Client: The site on this MarR family transcriptional regulator from Fannyhessea vaginae mixes hydrophobic helix surfaces with an acidic loop and a lysine- and arginine-bearing helix. How does one nanobody suit all that?

Target: MCLVHVVRYVFEWEFVMADQDERESLLDAWISLTTIINNDRLVSVLPYNEAVVCRILLQHVDEDITATELCKIMNMQKSQMNHTLAAMEHKKLIIRKRCTSDKRCIFIRLNEAEMDVYNRQHAQVMHIVENLIATLGEEQTKQVIKLLRVLADTADKELGNHKD

Starting nanobody: QVQLQESGGGLVQPGGSLRLSCAASGSLSSAFKGGWYRQTPGNQRELVATISTYGITKYADSLKGRFTISRENAENTVYLQMNSLKPEDTAIYYCKYSTLNYDNRVIDYWGQGTQVTVSS

Co-folded model of the target and the binder:
């Protein structure tokens, strides 16, 4: 093996190791982020699942959304969602409405009169988000948002393909 | 400044197809819902279709099956595929993006509109 082939072989081996190192680095970064910013640490006023339901309903205030659709959006089992919605209903954060055309259809709506609880929780999360934006700067924040959307879509597809 | 750029309108024969696109720039890259509305002279804008970041779609009842809304999340671009076009589909088509501000109020942003003309 001549010197040129030896140098090329070693160089290609280092590229393979860098690719494997990047996979482990991505995994470690993901684990670190989700460990540090876990759901229970982000929220103090409302449980995480309740805060997320509020946000989804706020974004769909003019639309009818069922518990089944919320399960799909949040990747939650029906029993877990029912427990979450019952707790929210007890706190008067949501109301249930029967569809006028099909009484078997029950819609979940945000109780807009009781938004103070969610607004307090949202303000605490926004304070954390603002500090992250200040650290990243405007351009890097835009890139992070784009990449997180791509990663979420890709992960959803890959995890769905592995489920039966 | 916030900008919505619509494209894909034009003249088409009945039975033909068009694909509208609406790309958002600036702060609208984080919009949670996009959609299409249409308007004929003397009338209010009417819903054509909407799609949320969670993939929830809504269509005007008469258009479902002929029109399909889709979203490319990486570029925050919303598409309207219009098939089997009829003369009554002639209108100005406007895209709309919706965001939440810090007060959790919905803020809507409208495009300039693109003309779709279906003529025999």
């Amino acid at each position: 093996m001549c010197l040129v082939h030896v140098v090329r072989y070693v160089f290609e081996w280092e590229f393979v190791m860098a690719d494997q190192d990047e996979r482990e680095s991505l995994l470690d970064a993901w684990i670190s982020l989700t460990t540090i910013i876990n759901n229970d640490r982000l929220v103090s006023v409302l449980p995480y699942n309740e805060a997320v339901v509020c946000r989804i309903l706020l974004q769909h205030v003019d639309e009818d959304i069922t518990a089944t659709e919320l399960c799909k959006i949040m990747n939650m089992q029906k029993s877990q969602m029912n427990h979450t919605l019952a707790a929210m209903e007890h706190k008067k954060l949501i109301i249930r409405k029967r569809c006028t055309s099909d009484k078997r259809c029950i819609f979940i709506r945000l109780n807009e009169a009781e938004m103070d609880v969610y607004n307090r929780q949202h303000a605490q999360v926004m304070h954390i988000v603002e500090n992250l934006i200040a650290t990243l700067g405007e351009e890097q924040t835009k890139q992070v948002i784009k990449l997180l959307r791509v990663l979420a879509d890709t992960a959803d597809k890959e995890l769905g393909n592995h489920k039966d | 400044q916030v900008q919505l750029q619509e494209s894909g309108g034009g003249l088409v024969q009945p039975g033909g197809s068009l694909r509208l696109s609406c790309a958002a720039s600036g702060s609208l890259s984080s919009a949670f819902k996009g959609g299409w509305y249409r308007q004929t002279p003397g009338n209010q804008r009417e819903l054509v279709a909407t799609i949320s970041t969670y993939g929830i779609t809504k269509y005007a009842d008469s258009l479902k099956g002929r029109f399909t809304i889709s979203r490319e999340n990486a570029e925050n671009t919303v598409y309207l595929q219009m098939n089997s076009l009829k003369p009554e589909d002639t209108a100005i088509y406007y895209c709309k993006y919706s965001t939440l501000n810090y007060d959790n109020r919905v803020i809507d942003y409208w495009g300039q509109g693109t003309q779709v003309t279906v003529s025999s």

Consultant: It must match each patch locally. These structures are computed, not measured, so every binding effect is a prediction. Numbering runs sequentially along each chain, and each step is compared with the parent, the best design so far.

Client: What's the binding verdict on Phe32Lys with Tyr102Arg?

Consultant: Unfavorable: weaker predicted binding. In the parent, Phe32 of CDR1 rests against target Gln59, and Tyr102 of CDR3 grazes target His122. The variant has no reliable placement. Trading rings for flexible cations may cost packing, but neither change is isolated.

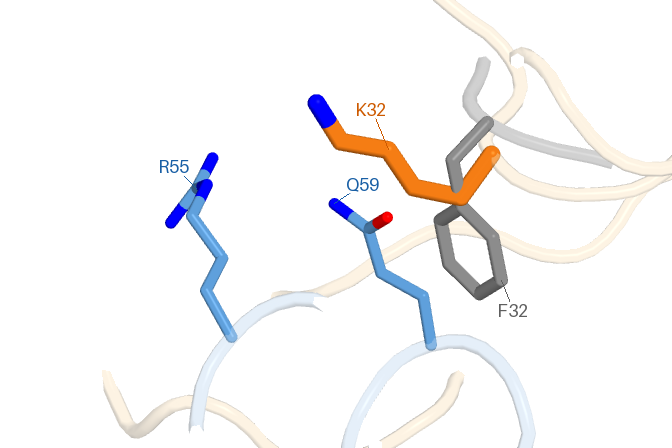
Phe32Lys near target Arg55 and Gln59, with the old side chain gray, the new one orange and target residues blue. Only one of the repeated predictions is pictured each time, with dashes for its possible hydrogen bonds; the description keeps to bonds found in a majority of the models.

Client: Could Ala31Gly, Tyr54Ile and Asn104Asp boost affinity?

Consultant: No, they likely reduce it greatly, and the complex cannot be modeled with confidence. Ala31 only brushes target Arg149, but Tyr54 in CDR2 packs against target Ile56 and Ile73 and hydrogen-bonds to Gln59. Asn104 in CDR3 lies against target Leu58 and His122 and hydrogen-bonds to Asn119. Isoleucine lacks the ring and hydroxyl, while aspartate replaces a neutral amide with a charge; either could hurt.

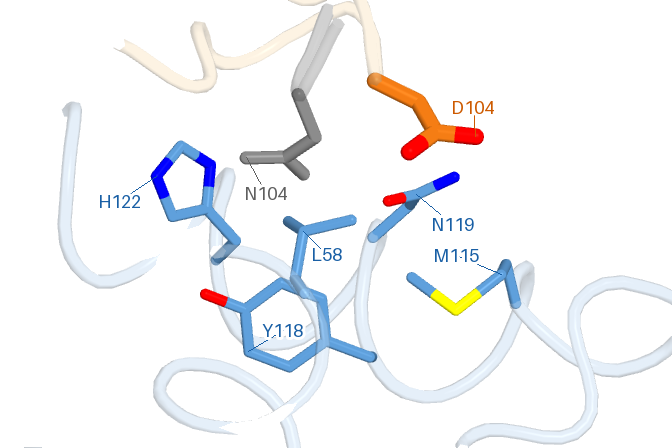
Asn104Asp, laid onto the parent's pose, near target Leu58, Asn119 and His122.

Client: So if I introduce Lys58Arg, does binding go down?

Consultant: No, it is predicted to go up. The CDR2 lysine has no lasting contact, whereas arginine forms salt bridges with target Glu63 and Glu69 and a hydrogen bond to the Asp64 backbone. The charge is unchanged, so the gain probably reflects the broad guanidinium group, which donates hydrogen bonds in several directions. This becomes the parent.

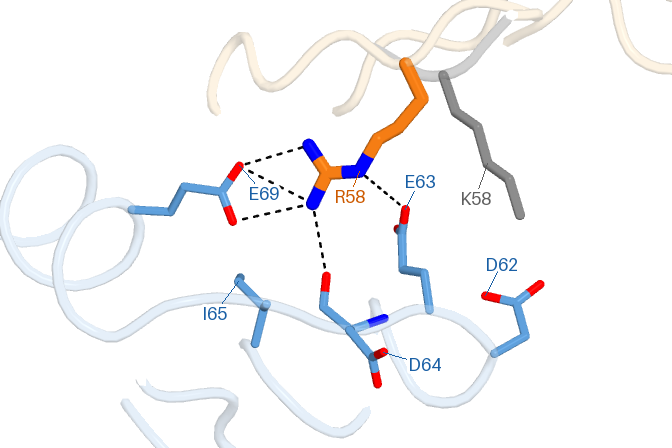
Lys58Arg near target Glu63, Asp64 and Glu69.

Client: Is binding enhanced by the Ser30Gln variant?

Consultant: No, it is essentially unaltered in the prediction. Both residues merely skim target Arg149, so the longer amide finds no new partner. The parent stays.

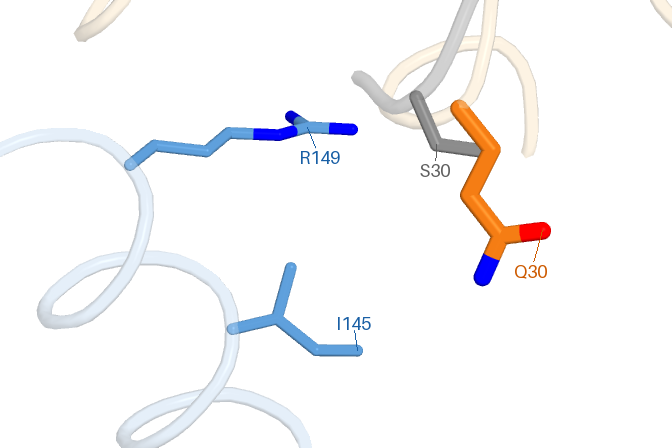
Ser30Gln near target Ile145 and Arg149.

Client: What's the verdict on Ser30Gln together with Phe32His, Ile56Leu and Asp103Tyr?

Consultant: Favorable: stronger predicted binding. His32 keeps a ring against target Gln59 and adds a hydrogen bond to its backbone. In CDR2, Ile56 packs against target Glu69 and Ile73, whereas Leu56 meets Ile65 and Glu69. Gln30 drifts from the target, and position 103 has no steady contact either way.

Elsewhere, binder Ser52, Asn73 and Leu100 gain packing on target His60, Arg149 and Gln59 respectively, while binder Ser29 loses its backbone hydrogen bond to Arg149. Histidine's polar ring is a plausible contributor, but the credit is shared, and the whole set carries forward.

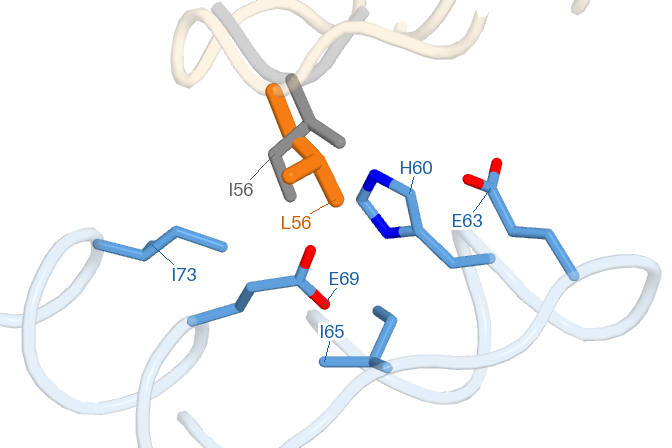
Ile56Leu near target Ile65, Glu69 and Ile73.

Client: Could Ser29Leu, Arg58Lys, Leu100Gln and Asn104Arg boost binding?

Consultant: No, they likely reduce it. Lys58 keeps the hydrogen bond to target Asp64 but loses the salt bridges. Gln100 only grazes target Leu58 and Gln59, where leucine packs, and Arg104 gives up the contacts with Leu58 and Asn119. Position 29 stays unengaged. Framework Ala74 gains contacts with target Arg149 and Asp153, apparently too little to compensate.

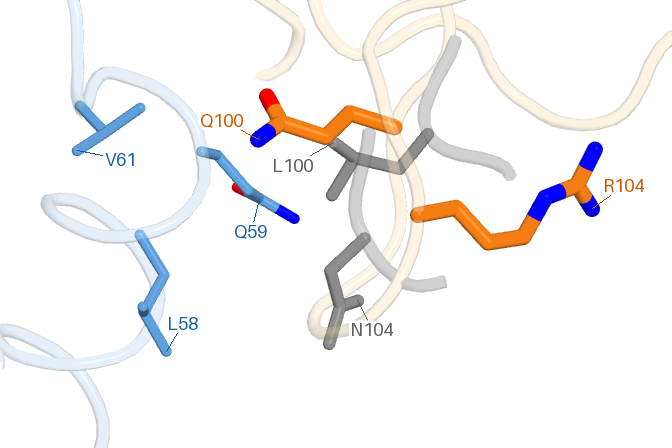
Asn104Arg and Leu100Gln near target Leu58, Gln59 and Val61, with the parent laid onto the new pose.

Client: So if I introduce Leu28Tyr, Ser29Gln, Arg58His and Val106Phe, does binding go down?

Consultant: Yes, it is expected to drop. Tyr28 newly packs against target Lys142 and Ile145, Phe106 reaches Gln59, and Gln29 stays unengaged. But His58, shorter and mostly neutral, just brushes Glu63, and binder His32 loses its hydrogen bond to Gln59. Losing arginine's network probably outweighs the added aromatic packing.

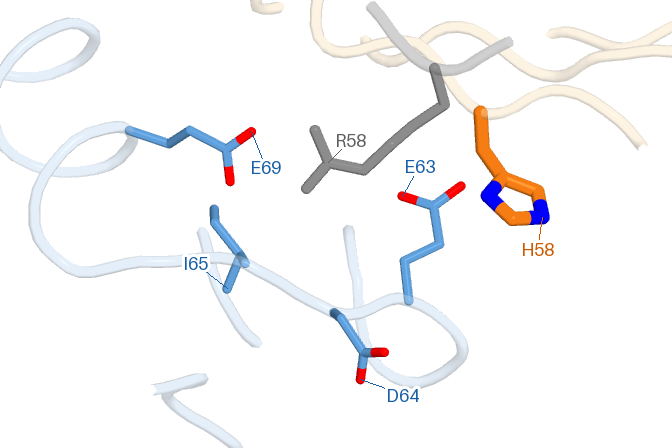
Arg58His near target Glu63, Asp64 and Glu69.

Client: Is binding enhanced by Arg105Lys?

Consultant: No, predicted binding is about the same. Neither side chain at this CDR3 position holds a target contact, and the charge is conserved. Binder Asn73 loses its packing on target Arg149 at no evident cost. The parent stays.

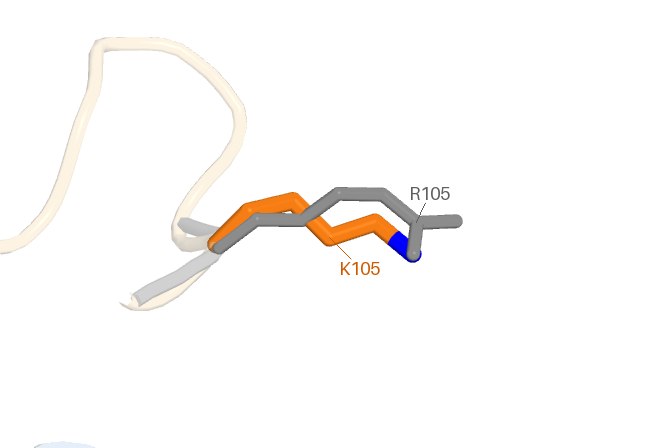
Arg105Lys, with no target residue close enough to be drawn.

Client: What's the verdict on Tyr54Arg with Leu100Val?

Consultant: Very unfavorable: much weaker predicted binding, with no trustworthy pose. The parent's Tyr54 nestles among target Ile56, Gln59, His60 and Ile73, a partly hydrophobic spot that may suit a charge poorly. Valine, being shorter than leucine, may also fall short of target Leu58 and Gln59.

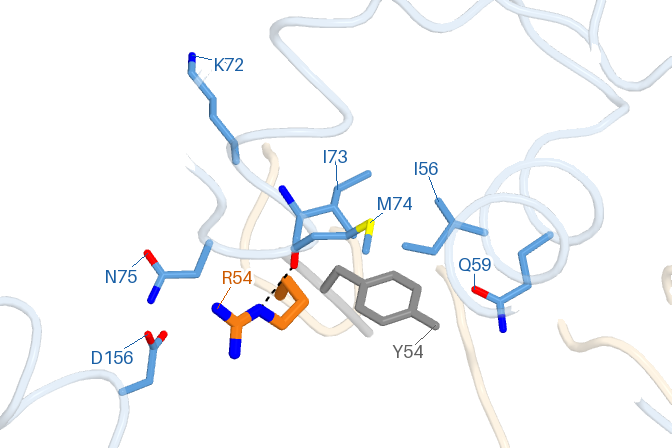
Tyr54Arg near target Ile56, Gln59 and Ile73.

Client: Could Ser27Gly, Ser29Met and Ser52Thr boost binding?

Consultant: No, it likely stays level. Positions 27 and 29 in CDR1 make no steady contact before or after. Thr52 touches target His60 more lightly than serine does, while binder Tyr54 loses target His60 and binder Leu56 loses target Ile65. These losses seem tolerable, but the changes are not kept.

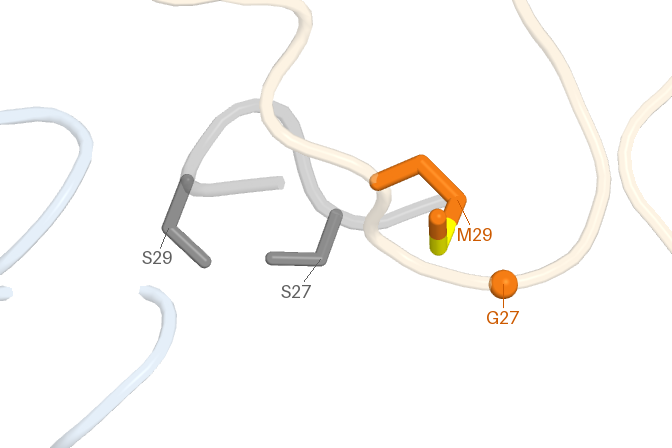
Ser29Met and Ser27Gly, with the parent laid onto the new pose and no target residue close enough to be drawn.

Client: So if I introduce Ala31Trp and Thr53Ile, does binding go down?

Consultant: No, the prediction has it going up. Trp31, like the alanine, has no steady target contact, and Ile53 in CDR2 gains only a glancing one with target Gln59. The contacts don't explain the gain. Both changes join the parent.

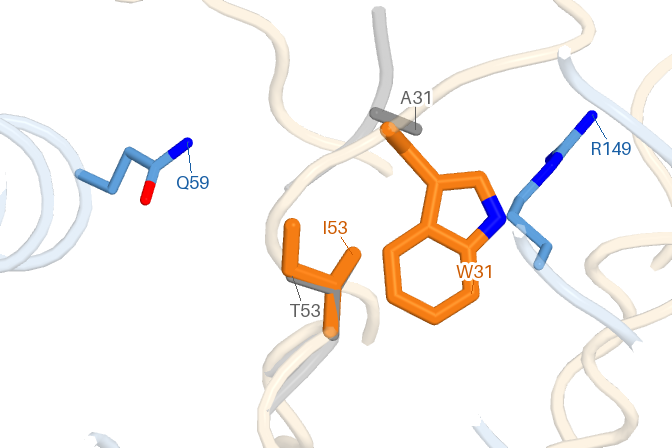
Thr53Ile and Ala31Trp near target Gln59 and Arg149.

Client: Is binding enhanced by Lys33His, Ser52Leu and Tyr54Arg?

Consultant: No, it is predicted to be greatly diminished. His33 packs against target His60 and Glu63 and hydrogen-bonds to the latter, but forfeits lysine's salt bridges with Asp62 and Glu63. Leu52 also packs there, without serine's hydrogen bond to His60. Arg54 stays against target Ile73 and pairs with Asp156, abandoning Ile56, Gln59 and His60. Binder Glu75 also loses its salt bridge to target Lys146. The new contacts apparently cannot replace the old ones.

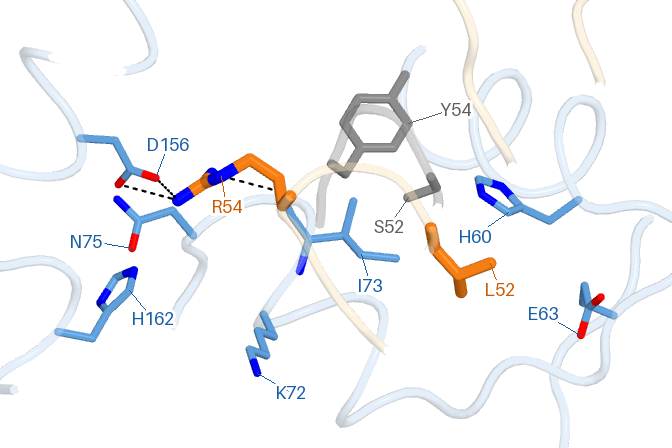
Tyr54Arg and Ser52Leu near target His60, Glu63, Ile73 and Asp156.

Client: What's the verdict on Tyr54Leu, Arg58Tyr and Asn104Lys?

Consultant: Unfavorable: far weaker predicted binding, and the docking becomes uncertain. Leucine cannot supply tyrosine's hydrogen bond to target Gln59, tyrosine cannot form salt bridges with Glu63 and Glu69, and lysine lacks the compact amide that meets Asn119. Any of these could be responsible.

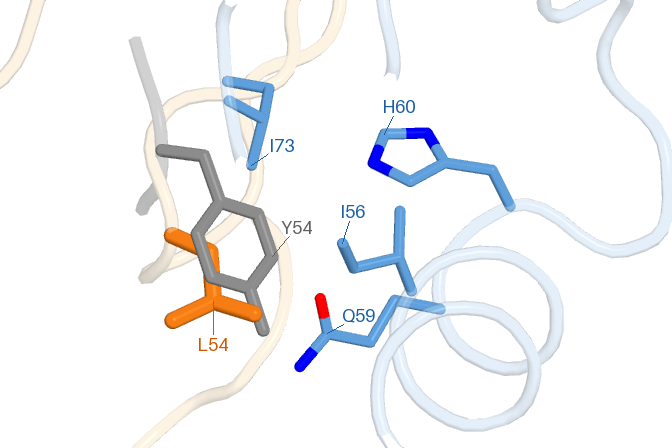
Tyr54Leu near target Ile56, Gln59, His60 and Ile73.

Client: Could Ser52Asp, Arg58Gly, Leu100Val and Asn104Ser boost binding?

Consultant: No, they likely reduce it sharply, leaving no dependable model of the complex. Aspartate replaces the serine bonded to target His60, adding negative charge near the acidic loop, while glycine removes the side chain that engages that loop. Val100 and Ser104 shorten the residues covering target Leu58. Both CDR2 and CDR3 plausibly lose their hold.

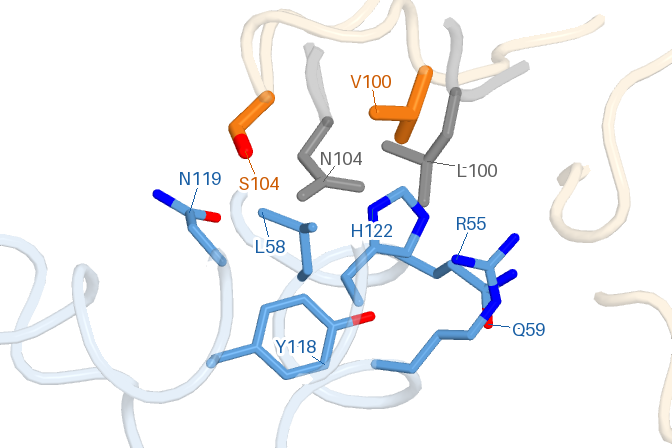
Asn104Ser and Leu100Val, laid onto the parent's pose, near target Leu58, Gln59 and Asn119.

Client: So if I introduce Ser29Leu, Thr99Ile and Asn101Thr, does binding go down?

Consultant: No, it is expected to rise, and the set is kept. Where Ser29 skims target Arg149, Leu29 packs against Ile145 and Lys142, and its backbone hydrogen-bonds to Arg149. Positions 99 and 101 remain unengaged, yet neighboring Leu100 gains target Arg55, and Tyr102 packs on His122 as Asn104 leaves it. The CDR3 changes may be adjusting that loop. Leu29 makes no steady contact in the earlier combination, so its contribution seems to depend on context.

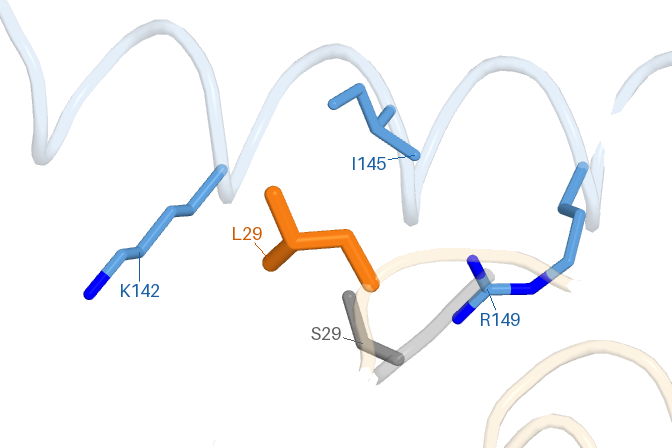
Ser29Leu near target Lys142, Ile145 and Arg149.

Client: Which design is best overall?

Consultant: This one, with a confidently modeled interface and far stronger predicted binding than the start. It carries Ser29Leu, Ser30Gln, Ala31Trp, Phe32His, Thr53Ile, Ile56Leu, Lys58Arg, Thr99Ile, Asn101Thr and Asp103Tyr.

Final nanobody: QVQLQESGGGLVQPGGSLRLSCAASGSLLQWHKGGWYRQTPGNQRELVATISIYGLTRYADSLKGRFTISRENAENTVYLQMNSLKPEDTAIYYCKYSILTYYNRVIDYWGQGTQVTVSS

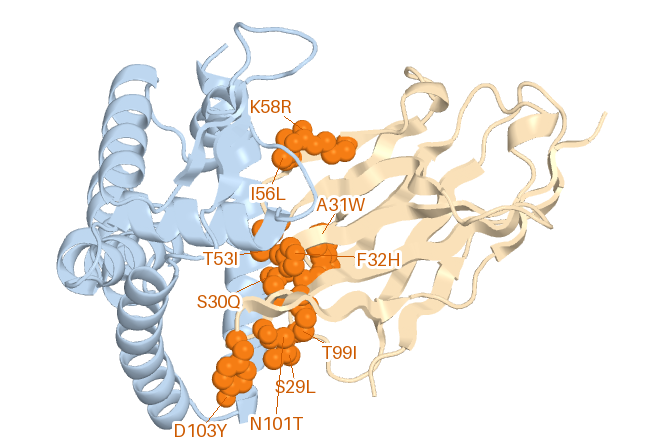
The whole final complex, with the target pale blue, the binder pale orange and side chains that differ from the start as orange spheres.

Client: What does this target want from a binder?

Consultant: The predictions favor cations facing its acidic patch: binder Arg58 for Glu63 and Glu69, the best isolated evidence, and Lys33 for Asp62 and Glu63. Around target Gln59 and His60, they favor rings that also hydrogen-bond, binder Tyr54 and His32, alongside a small hydroxyl residue at 52.

On the hydrophobic patches, they favor leucines at binder positions 29, 56 and 100, against target Ile145, Ile65 and Leu58 respectively. Binder Asn104 offers a neutral amide to target Asn119, and Tyr102 covers His122 and Met126. Framework Asn73 and Glu75 supply polar partners for target Asp153 and Lys146, though neither is varied here.

Avoid replacing binder Tyr54, Arg58 or Asn104, or making Leu100 shorter or polar. Every such variant has weaker predicted binding, although each carries other changes that may share the blame.